Substitutions in a nanobody designed against nucleotide pyrophosphohydrolase

Target, nucleotide pyrophosphohydrolase: MRHYGELEALVIAWAAQKGILENGTPRAQAMKTWEETDELITAIENDNREEVIDALGDILVTIIIQAEMQGLKLVDCLESAYNVIAKRTGKMVDGQFVKDK

Starting nanobody, numbered sequentially rather than by an antibody scheme: QVQLVESGGGLVQTGDSLRLSCAASGRTLSEYSMGWFRQAPGKERELVAAIRARRGRTYYADFAKGRFTISRDNAKNMLYLRMSSLKPEDTAVYYCAAADEHFSMLVREQYTYWGQGTQVTVSS

Predicted structure:
């Protein structure tokens, strides 16, 4: 199994080869992320494990490509988000995380 | 290379139904996200309905919901748009289009292959 960083670089190279980076836009790529998330919902509703795996990978591919379009390192975006959630407090209520304050 | 040819347009009356067909050649339609677009005089080409590659999840523009149905027959390599309760506002040239599955089916500019269009005219 390849490391995440290697897979990320391969996805970016693939997207360039397919013309996605040249012919796409950040907004169009975000619409693709929405489409893949909708596929994940369908896979969950159908209890289809293989399609869940595919949908999760596809969502991540669209996010990697979006970060490249924005000139961002995706890991920096993730670290920023983690720094916020690591400080957050709260508890589970009715199956949802409810923040304190 | 995919070639798309629309048919089934014509002059109809308000309230009528009409079924548009799109024949594809060169490649199998199920590998593409497919869309129906329309363009009225003086207006931009707009998405009417789309069907996703592989699993066939559908999308409809607000004006089409409840009146139009997109469908695909993979065995015949055909895409369809059934239009009911037609209004004069539906008067337009209707286009069949295909997009690579890795592009968004909701973004007109990502559709690579286009038919030549078929005219639908709905009279009062």
């Amino acid at each position: 199994m390849r490391h995440y960083g290697e897979l990320e670089a391969l996805v970016i190279a693939w997207a360039a080869q397919k013309g996605i980076l040249e012919n796409g836009t950040p907004r169009a790529q975000a619409m693709k992320t929405w489409e893949e998330t909708d596929e994940l919902i369908t896979a969950i509703e159908n209890d289809n494990r293989e399609e869940v795996i595919d949908a999760l990978g596809d969502i991540l591919v669209t996010i990697i490509i979006q970060a490249e379009m924005q000139g961002l390192k995706l890991v920096d975006c993730l670290e920023s988000a983690y720094n916020v959630i690591a400080k957050r407090t709260g508890k589970m209520v009715d199956g949802q995380f409810v923040k304190d304050k | 290379q995919v070639q798309l040819v629309e048919s089934g347009g014509g002059l109809v009356q308000t309230g009528d139904s009409l079924r548009l067909s799109c024949a594809a050649s060169g490649r199998t339609l199920s590998e593409y996200s497919m869309g129906w677009f329309r363009q009225a005089p003086g207006k931009e080409r707009e998405l009417v309905a789309a069907i996703r590659a592989r699993r066939g999840r559908t999308y409809y523009a607000d004006f089409a919901k409840g009146r139009f149905t997109i469908s695909r027959d993979n065995a015949k390599n055909m895409l369809y748009l059934r239009m009911s309760s037609l209004k004069p506002e539906d008067t337009a040239v209707y286009y069949c289009a295909a997009a690579d599955e890795h592009f968004s089916m909701l973004v007109r500019e990502q559709y690579t292959y286009w038919g030549q269009g078929t005219q639908v005219t709905v009279s009062s």

All structures and all gains, losses and neutral effects described here were computed, not measured.

Trial 1. Arg55Gly/Phe103Ile was predicted to impair binding. In the starting nanobody, Arg55 of CDR2 formed a salt bridge with target Glu51, while Phe103 of CDR3 rested against target Ile20 and hydrogen-bonded through its backbone to Lys32. The variant could not be placed reliably, and losing either the charge or the ring may have been responsible.

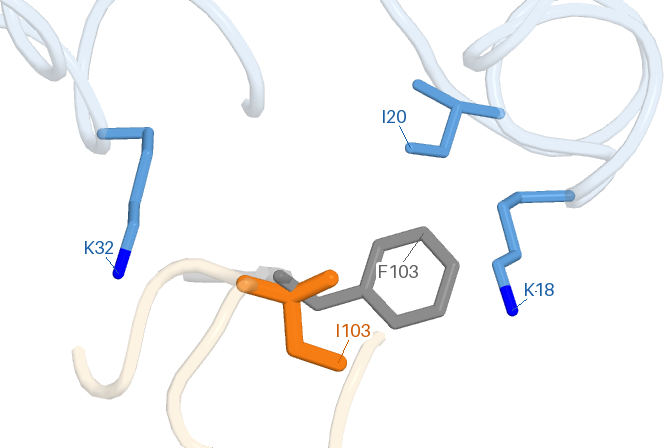
Phe103Ile near target Lys18, Ile20 and Lys32, with the old side chain gray, the new one orange and target residues blue. In every panel, a dashed line is a polar contact in that particular model; the description keeps to bonds found in a majority of the models.

Trial 2. Ser104Gly/Leu106Gly was predicted to be deleterious. In CDR3, Ser104 had hydrogen-bonded to target Glu35, and Leu106 had lain against target Met31 and Trp34. Glycine offers neither a hydroxyl nor a hydrophobic side chain and loosens the backbone, which may explain why no dependable pose emerged.

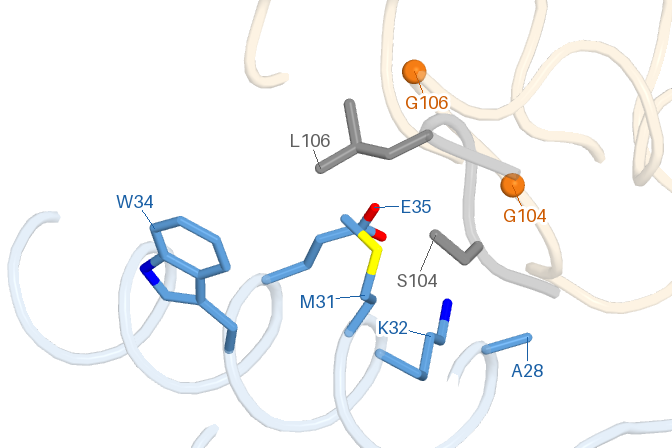
Ser104Gly/Leu106Gly beside target Met31, Trp34 and Glu35.

Trial 3. Ser104Gly/Leu106Phe was also inferior by the score, with an uncertain pose. Keeping a hydrophobic side chain for target Met31 and Trp34 did not rescue the design. Suspicion therefore fell on the lost serine hydrogen bond to target Glu35, although phenylalanine might have fitted poorly too.

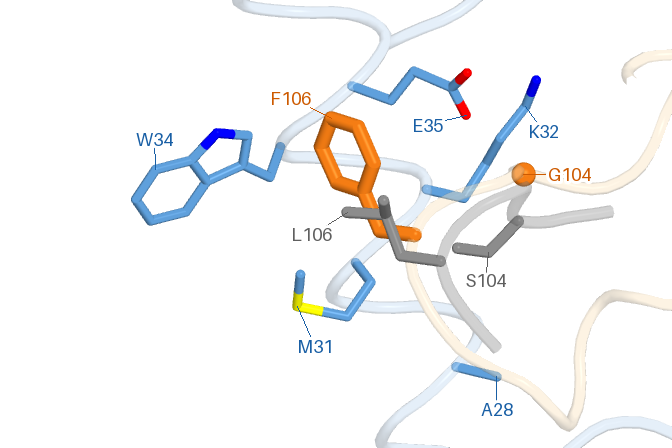
Ser104Gly/Leu106Phe with target Met31, Trp34 and Glu35.

Trial 4. Arg52Gly/His102Tyr was predicted to improve binding and became the parent sequence. Arg52 in CDR2 had formed salt bridges with target Glu35, Glu36 and Glu39, but sat near the like-charged Lys32; glycine made no lasting contact. Tyr102 in CDR3 lay against target Trp14, as histidine had. Better aromatic packing or relief of repulsion may have offset the lost bridges.

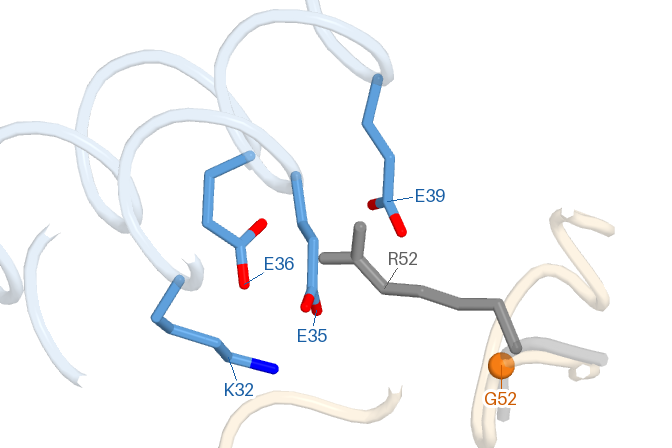
Arg52Gly facing target Lys32, Glu35, Glu36 and Glu39.

Trial 5. Tyr59Lys/Tyr102Leu was predicted to be deleterious. In CDR2, Lys59 gained a salt bridge to target Asp38 where tyrosine had made no stable contact. Leu102 touched target Lys18 and Ile20 as well as Trp14. These added contacts did not explain the decline.

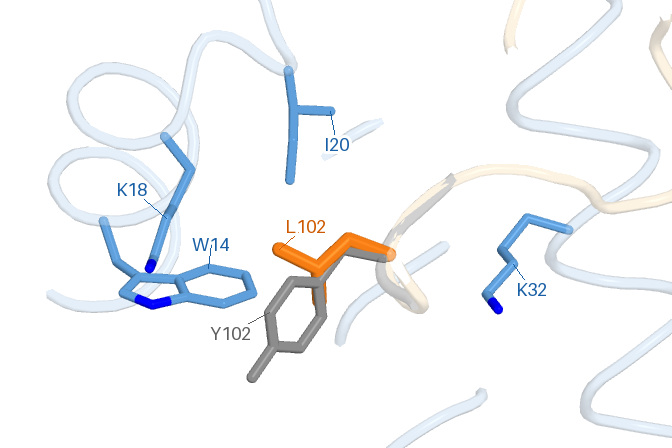
Tyr102Leu among target Trp14, Lys18 and Ile20.

Trial 6. Tyr102Leu/Met105Ser was inferior to the parent sequence by the score. Tyr102 had leaned on target Trp14, and Met105 in CDR3 had hydrogen-bonded through its backbone to target Glu35. Serine could in principle keep that bond, yet the model found no reliable placement. The missing aromatic ring, shared with trial 5, was one possible cause.

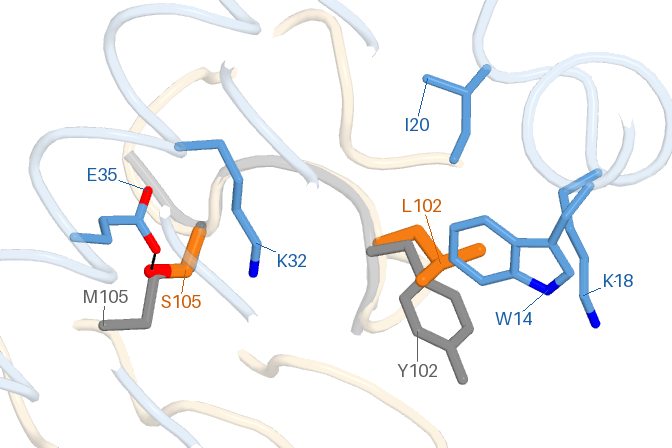
Tyr102Leu/Met105Ser near target Trp14, Ile20 and Glu35.

Trial 7. Tyr102Leu/Leu106Ser was predicted to impair binding severely, and its pose was unresolved. Besides losing the ring beside target Trp14, it put a small polar group where Leu106 had covered target Met31, Trp34 and Glu35. The larger decline than in the other Tyr102Leu trials suggested that position 106 needed hydrophobic bulk.

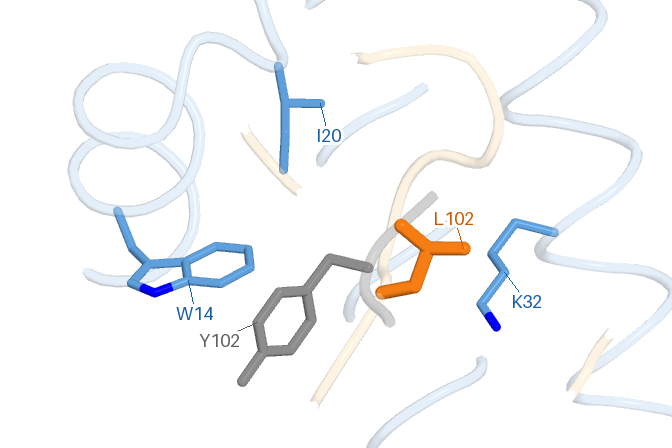
Tyr102Leu beside target Trp14, Ile20 and Lys32.

Trial 8. Phe103Trp/Ser104Val was predicted to be strongly deleterious. Phe103 had sat against target Ile20, while Ser104 had touched target Met31 and hydrogen-bonded to Glu35. Valine cannot make that side-chain bond, and tryptophan may have crowded the site, but without a trustworthy pose both explanations remained inferences.

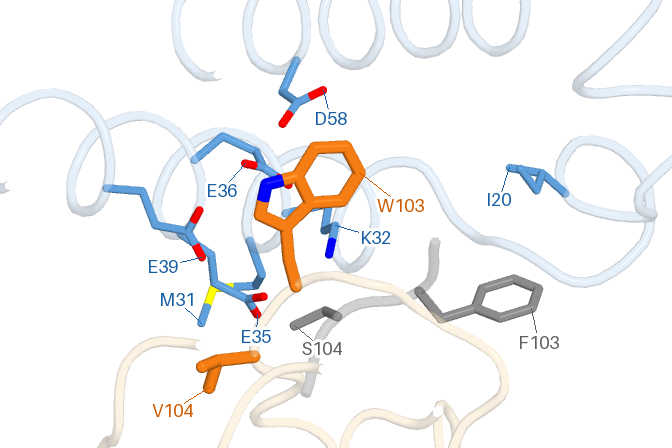
Phe103Trp/Ser104Val laid onto the parent pose, near target Ile20, Met31 and Glu35.

Trial 9. Arg55Lys/Phe103Arg was predicted to be neutral, and the parent sequence was retained. Arg55 had formed salt bridges with target Glu39, Asp54 and Asp58; lysine kept only the one to Glu39. Arg103 merely grazed target Lys18, Asn23, Lys32 and Glu35, without phenylalanine's packing on Ile20. The contacts left it unclear why these losses cost nothing overall.

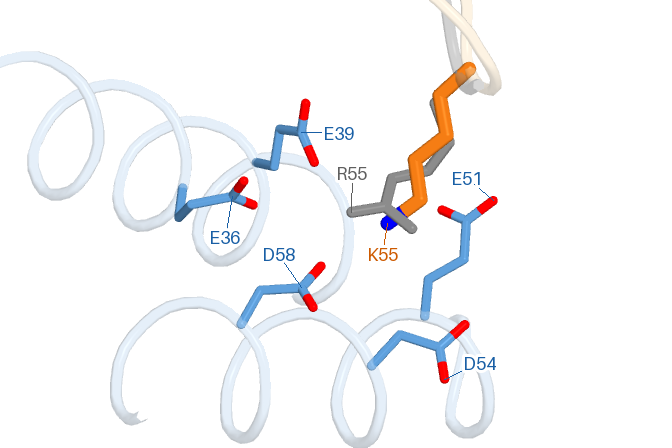
Arg55Lys among target Glu39, Glu51, Asp54 and Asp58.

Trial 10. Phe103Tyr/Met105Ala was predicted to be beneficial and was carried forward in the new parent sequence. Tyr103 preserved the packing against target Ile20 and the backbone bond to Lys32. Ala105 kept the backbone bond to target Glu35, so the long methionine side chain appeared dispensable. Nanobody Tyr59 also came to rest on that glutamate. Neither substitution could be credited alone.

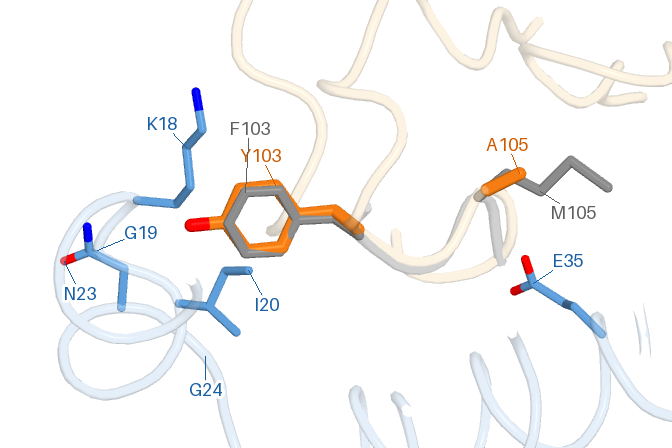
Phe103Tyr/Met105Ala with target Lys18, Ile20, Asn23 and Glu35.

Trial 11. Tyr102Asp/Ser104Pro was far inferior by the score and gave no credible pose. Tyr102 had by now spread across target Trp14, Lys18 and Ile20, a largely nonpolar surface probably ill suited to aspartate. Proline removed the hydroxyl that had bonded to target Glu35 and may also have distorted CDR3.

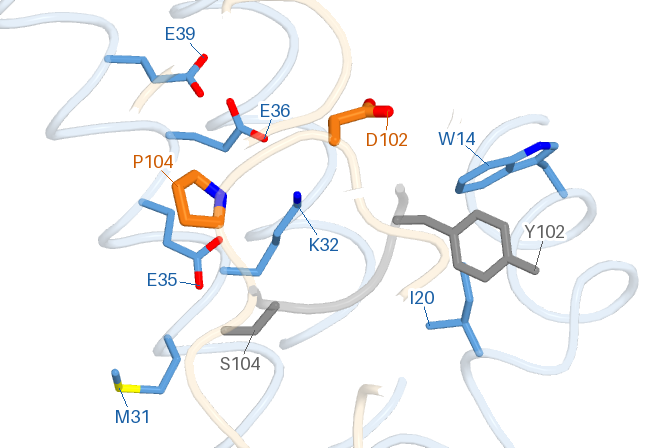
Tyr102Asp/Ser104Pro superimposed on the parent pose, near target Trp14, Ile20 and Glu35.

Trial 12. For Tyr103Thr/Ser104Leu, the prediction was a large impairment of binding. Threonine offered much less surface than tyrosine for target Ile20, and leucine put a bulky nonpolar group where serine had bonded to target Glu35. Either might have unseated the loop, as the variant could not be positioned with confidence.

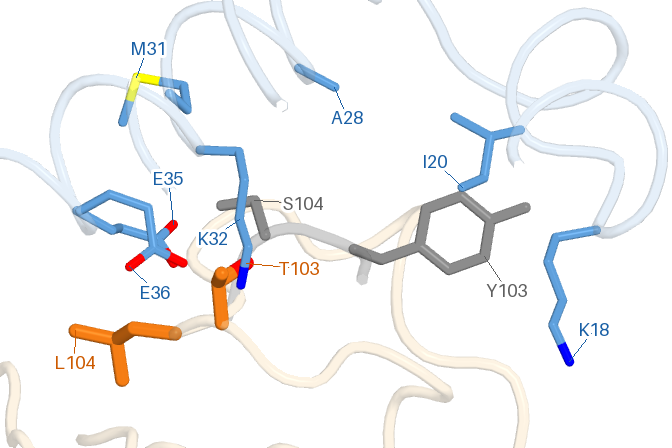
Tyr103Thr/Ser104Leu laid onto the parent pose, beside target Ile20, Lys32 and Glu35.

Trial 13. Arg55His/Val107Phe was predicted to be deleterious. His55 touched target Glu39 and Glu51 but lacked arginine's salt bridge to Asp54, as expected of a mostly uncharged residue. In CDR3, Phe107 added target Arg27 to valine's contacts with Ala28 and Met31, while nanobody Leu106 lost its contact with that methionine. The larger ring may have displaced its neighbor.

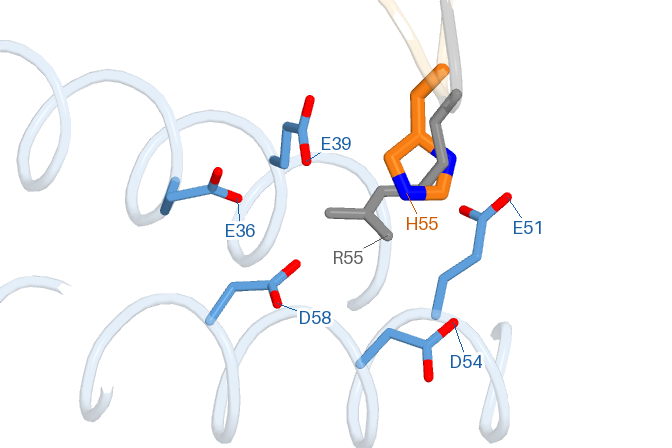
Arg55His facing target Glu39, Glu51 and Asp54.

Trial 14. Glu101Arg/Leu106Phe was predicted to impair binding. Arg101 in CDR3 kept the backbone bond to target Lys32 and added a salt bridge to Asp58, while Phe106 retained leucine's contacts with target Met31, Trp34 and Glu35. Elsewhere, nanobody Arg54 replaced Arg55 in bridging to target Asp54, Tyr59 left target Glu35, and Val107 left target Met31. This rearrangement may have outweighed the new charge pair.

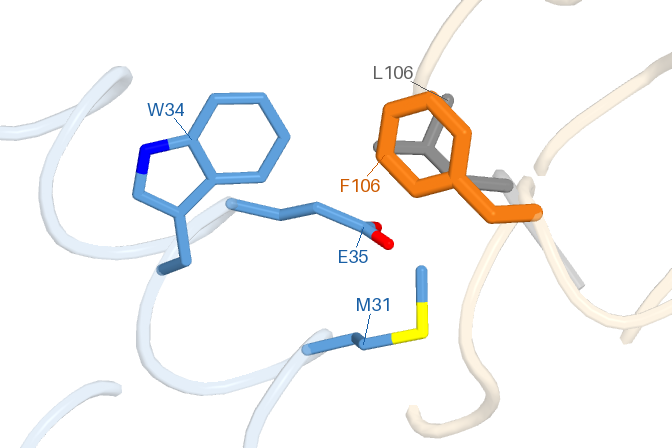
Leu106Phe against target Met31, Trp34 and Glu35.

Trial 15. Tyr103Pro/Ser104Ile was predicted to be highly deleterious, and no convincing pose was found. Proline removed the ring that had met target Ile20, and its constrained backbone may have disturbed the bond to target Lys32. Isoleucine, like valine and leucine before it, had no hydroxyl for target Glu35.

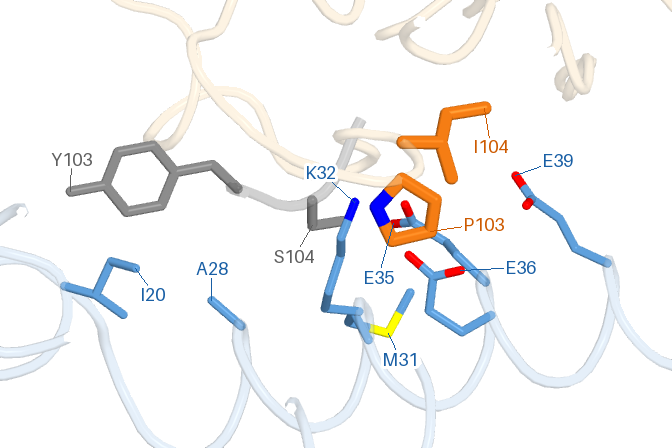
Tyr103Pro/Ser104Ile overlaid on the parent pose, near target Ile20, Lys32 and Glu35.

Trial 16. By the score, Ser104Asp/Leu106Phe was markedly inferior, with no reliable placement. Phenylalanine had still reached target Met31 and Trp34 in trial 14, making aspartate the likelier source of so large a loss. It replaced serine's hydrogen bond to target Glu35 with probable repulsion between two carboxylates.

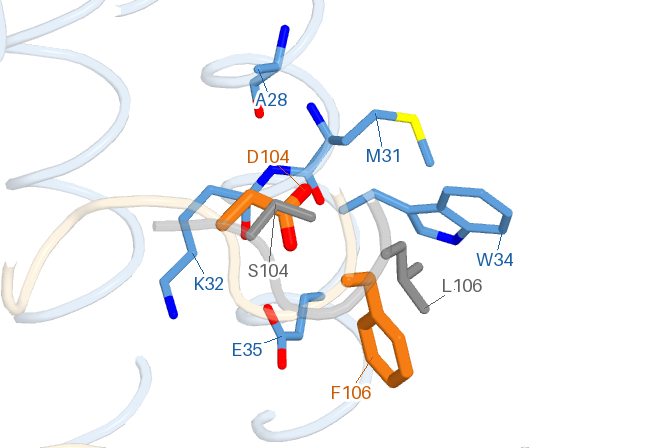
Ser104Asp/Leu106Phe beside target Met31, Trp34 and Glu35.

Trial 17. Arg54Trp/Ser104Arg was predicted to impair binding greatly and left the pose undetermined. Tryptophan removed the charge with which Arg54 in CDR2 had paired with target Asp58. Arginine at 104 was electrostatically suited to target Glu35, but may have been too large for the space serine occupied.

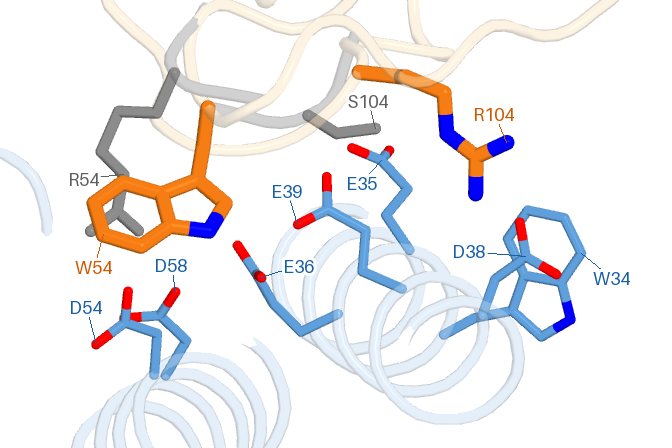
Arg54Trp/Ser104Arg laid onto the parent pose, near target Glu35, Asp54 and Asp58.

Trial 18. Gly52Arg/Arg54Lys was predicted to improve binding substantially and was kept. Where glycine had made no lasting contact, the restored Arg52 formed salt bridges with target Glu35, Glu36 and Glu39, despite the nearby Lys32. Lys54 kept the bridge to target Asp58 and added one to Glu36. Nanobody Tyr59 shifted from target Glu35 to pack against and hydrogen-bond with Asp38. In hindsight, the gain in trial 4 may have come from His102Tyr rather than from removing arginine, although neither was tested alone.

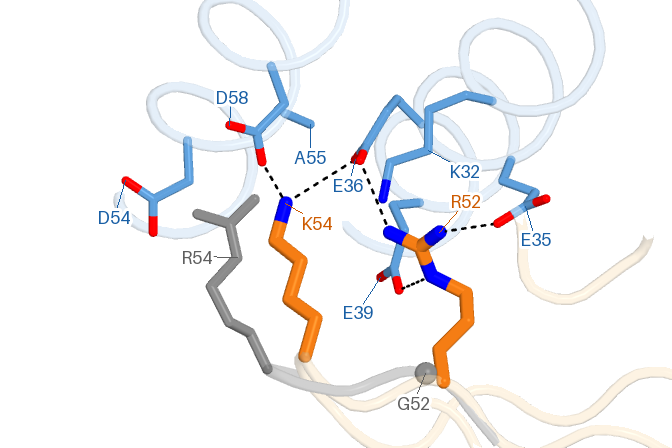
Gly52Arg/Arg54Lys facing target Glu35, Glu36, Glu39 and Asp58.

The best design overall came from trial 18 and differed from the start by Arg54Lys/His102Tyr/Phe103Tyr/Met105Ala. It was far superior to the start by the score, and its interface was predicted with moderate confidence.

Final nanobody: QVQLVESGGGLVQTGDSLRLSCAASGRTLSEYSMGWFRQAPGKERELVAAIRAKRGRTYYADFAKGRFTISRDNAKNMLYLRMSSLKPEDTAVYYCAAADEYYSALVREQYTYWGQGTQVTVSS

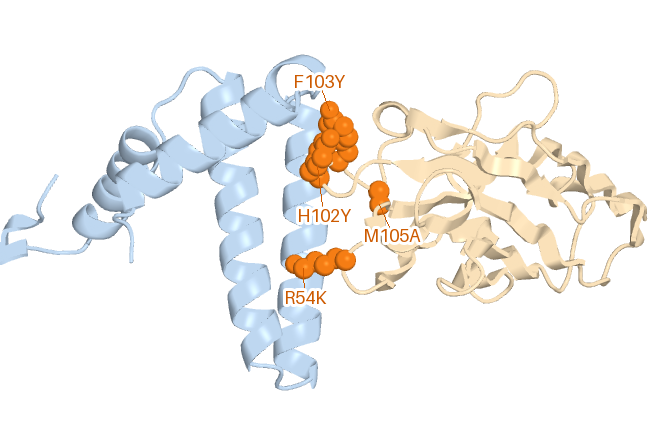
The whole final complex, with the target pale blue, the nanobody pale orange and side chains that differ from the start as orange spheres.

The predictions favored a positively charged CDR2 against the target's acidic helical surface. Nanobody Arg52, Lys54 and Arg55 together engaged target Glu35, Glu36, Glu39, Glu51, Asp54 and Asp58. Nanobody Arg57, which was never varied, and Tyr59 both held target Asp38.

In CDR3, the predictions favored tyrosines at 102 and 103 for the target patch of Trp14, Lys18 and Ile20, and serine at 104 for target Glu35. Alanine sufficed at 105, which, like 101 and 103, hydrogen-bonded through its backbone. Leu106 and Val107 supplied medium-sized hydrophobic groups for target Ala28, Met31 and Trp34.

Because substitutions always came in pairs, the things to avoid were inferred from patterns. The clearest was replacing Ser104, since every variant that did so fared worse. The predictions also disfavored designs that lost the ring at 102, removed positive charge at 54 or 55, shrank the side chain at 103 or 106, or placed phenylalanine at 106 or 107.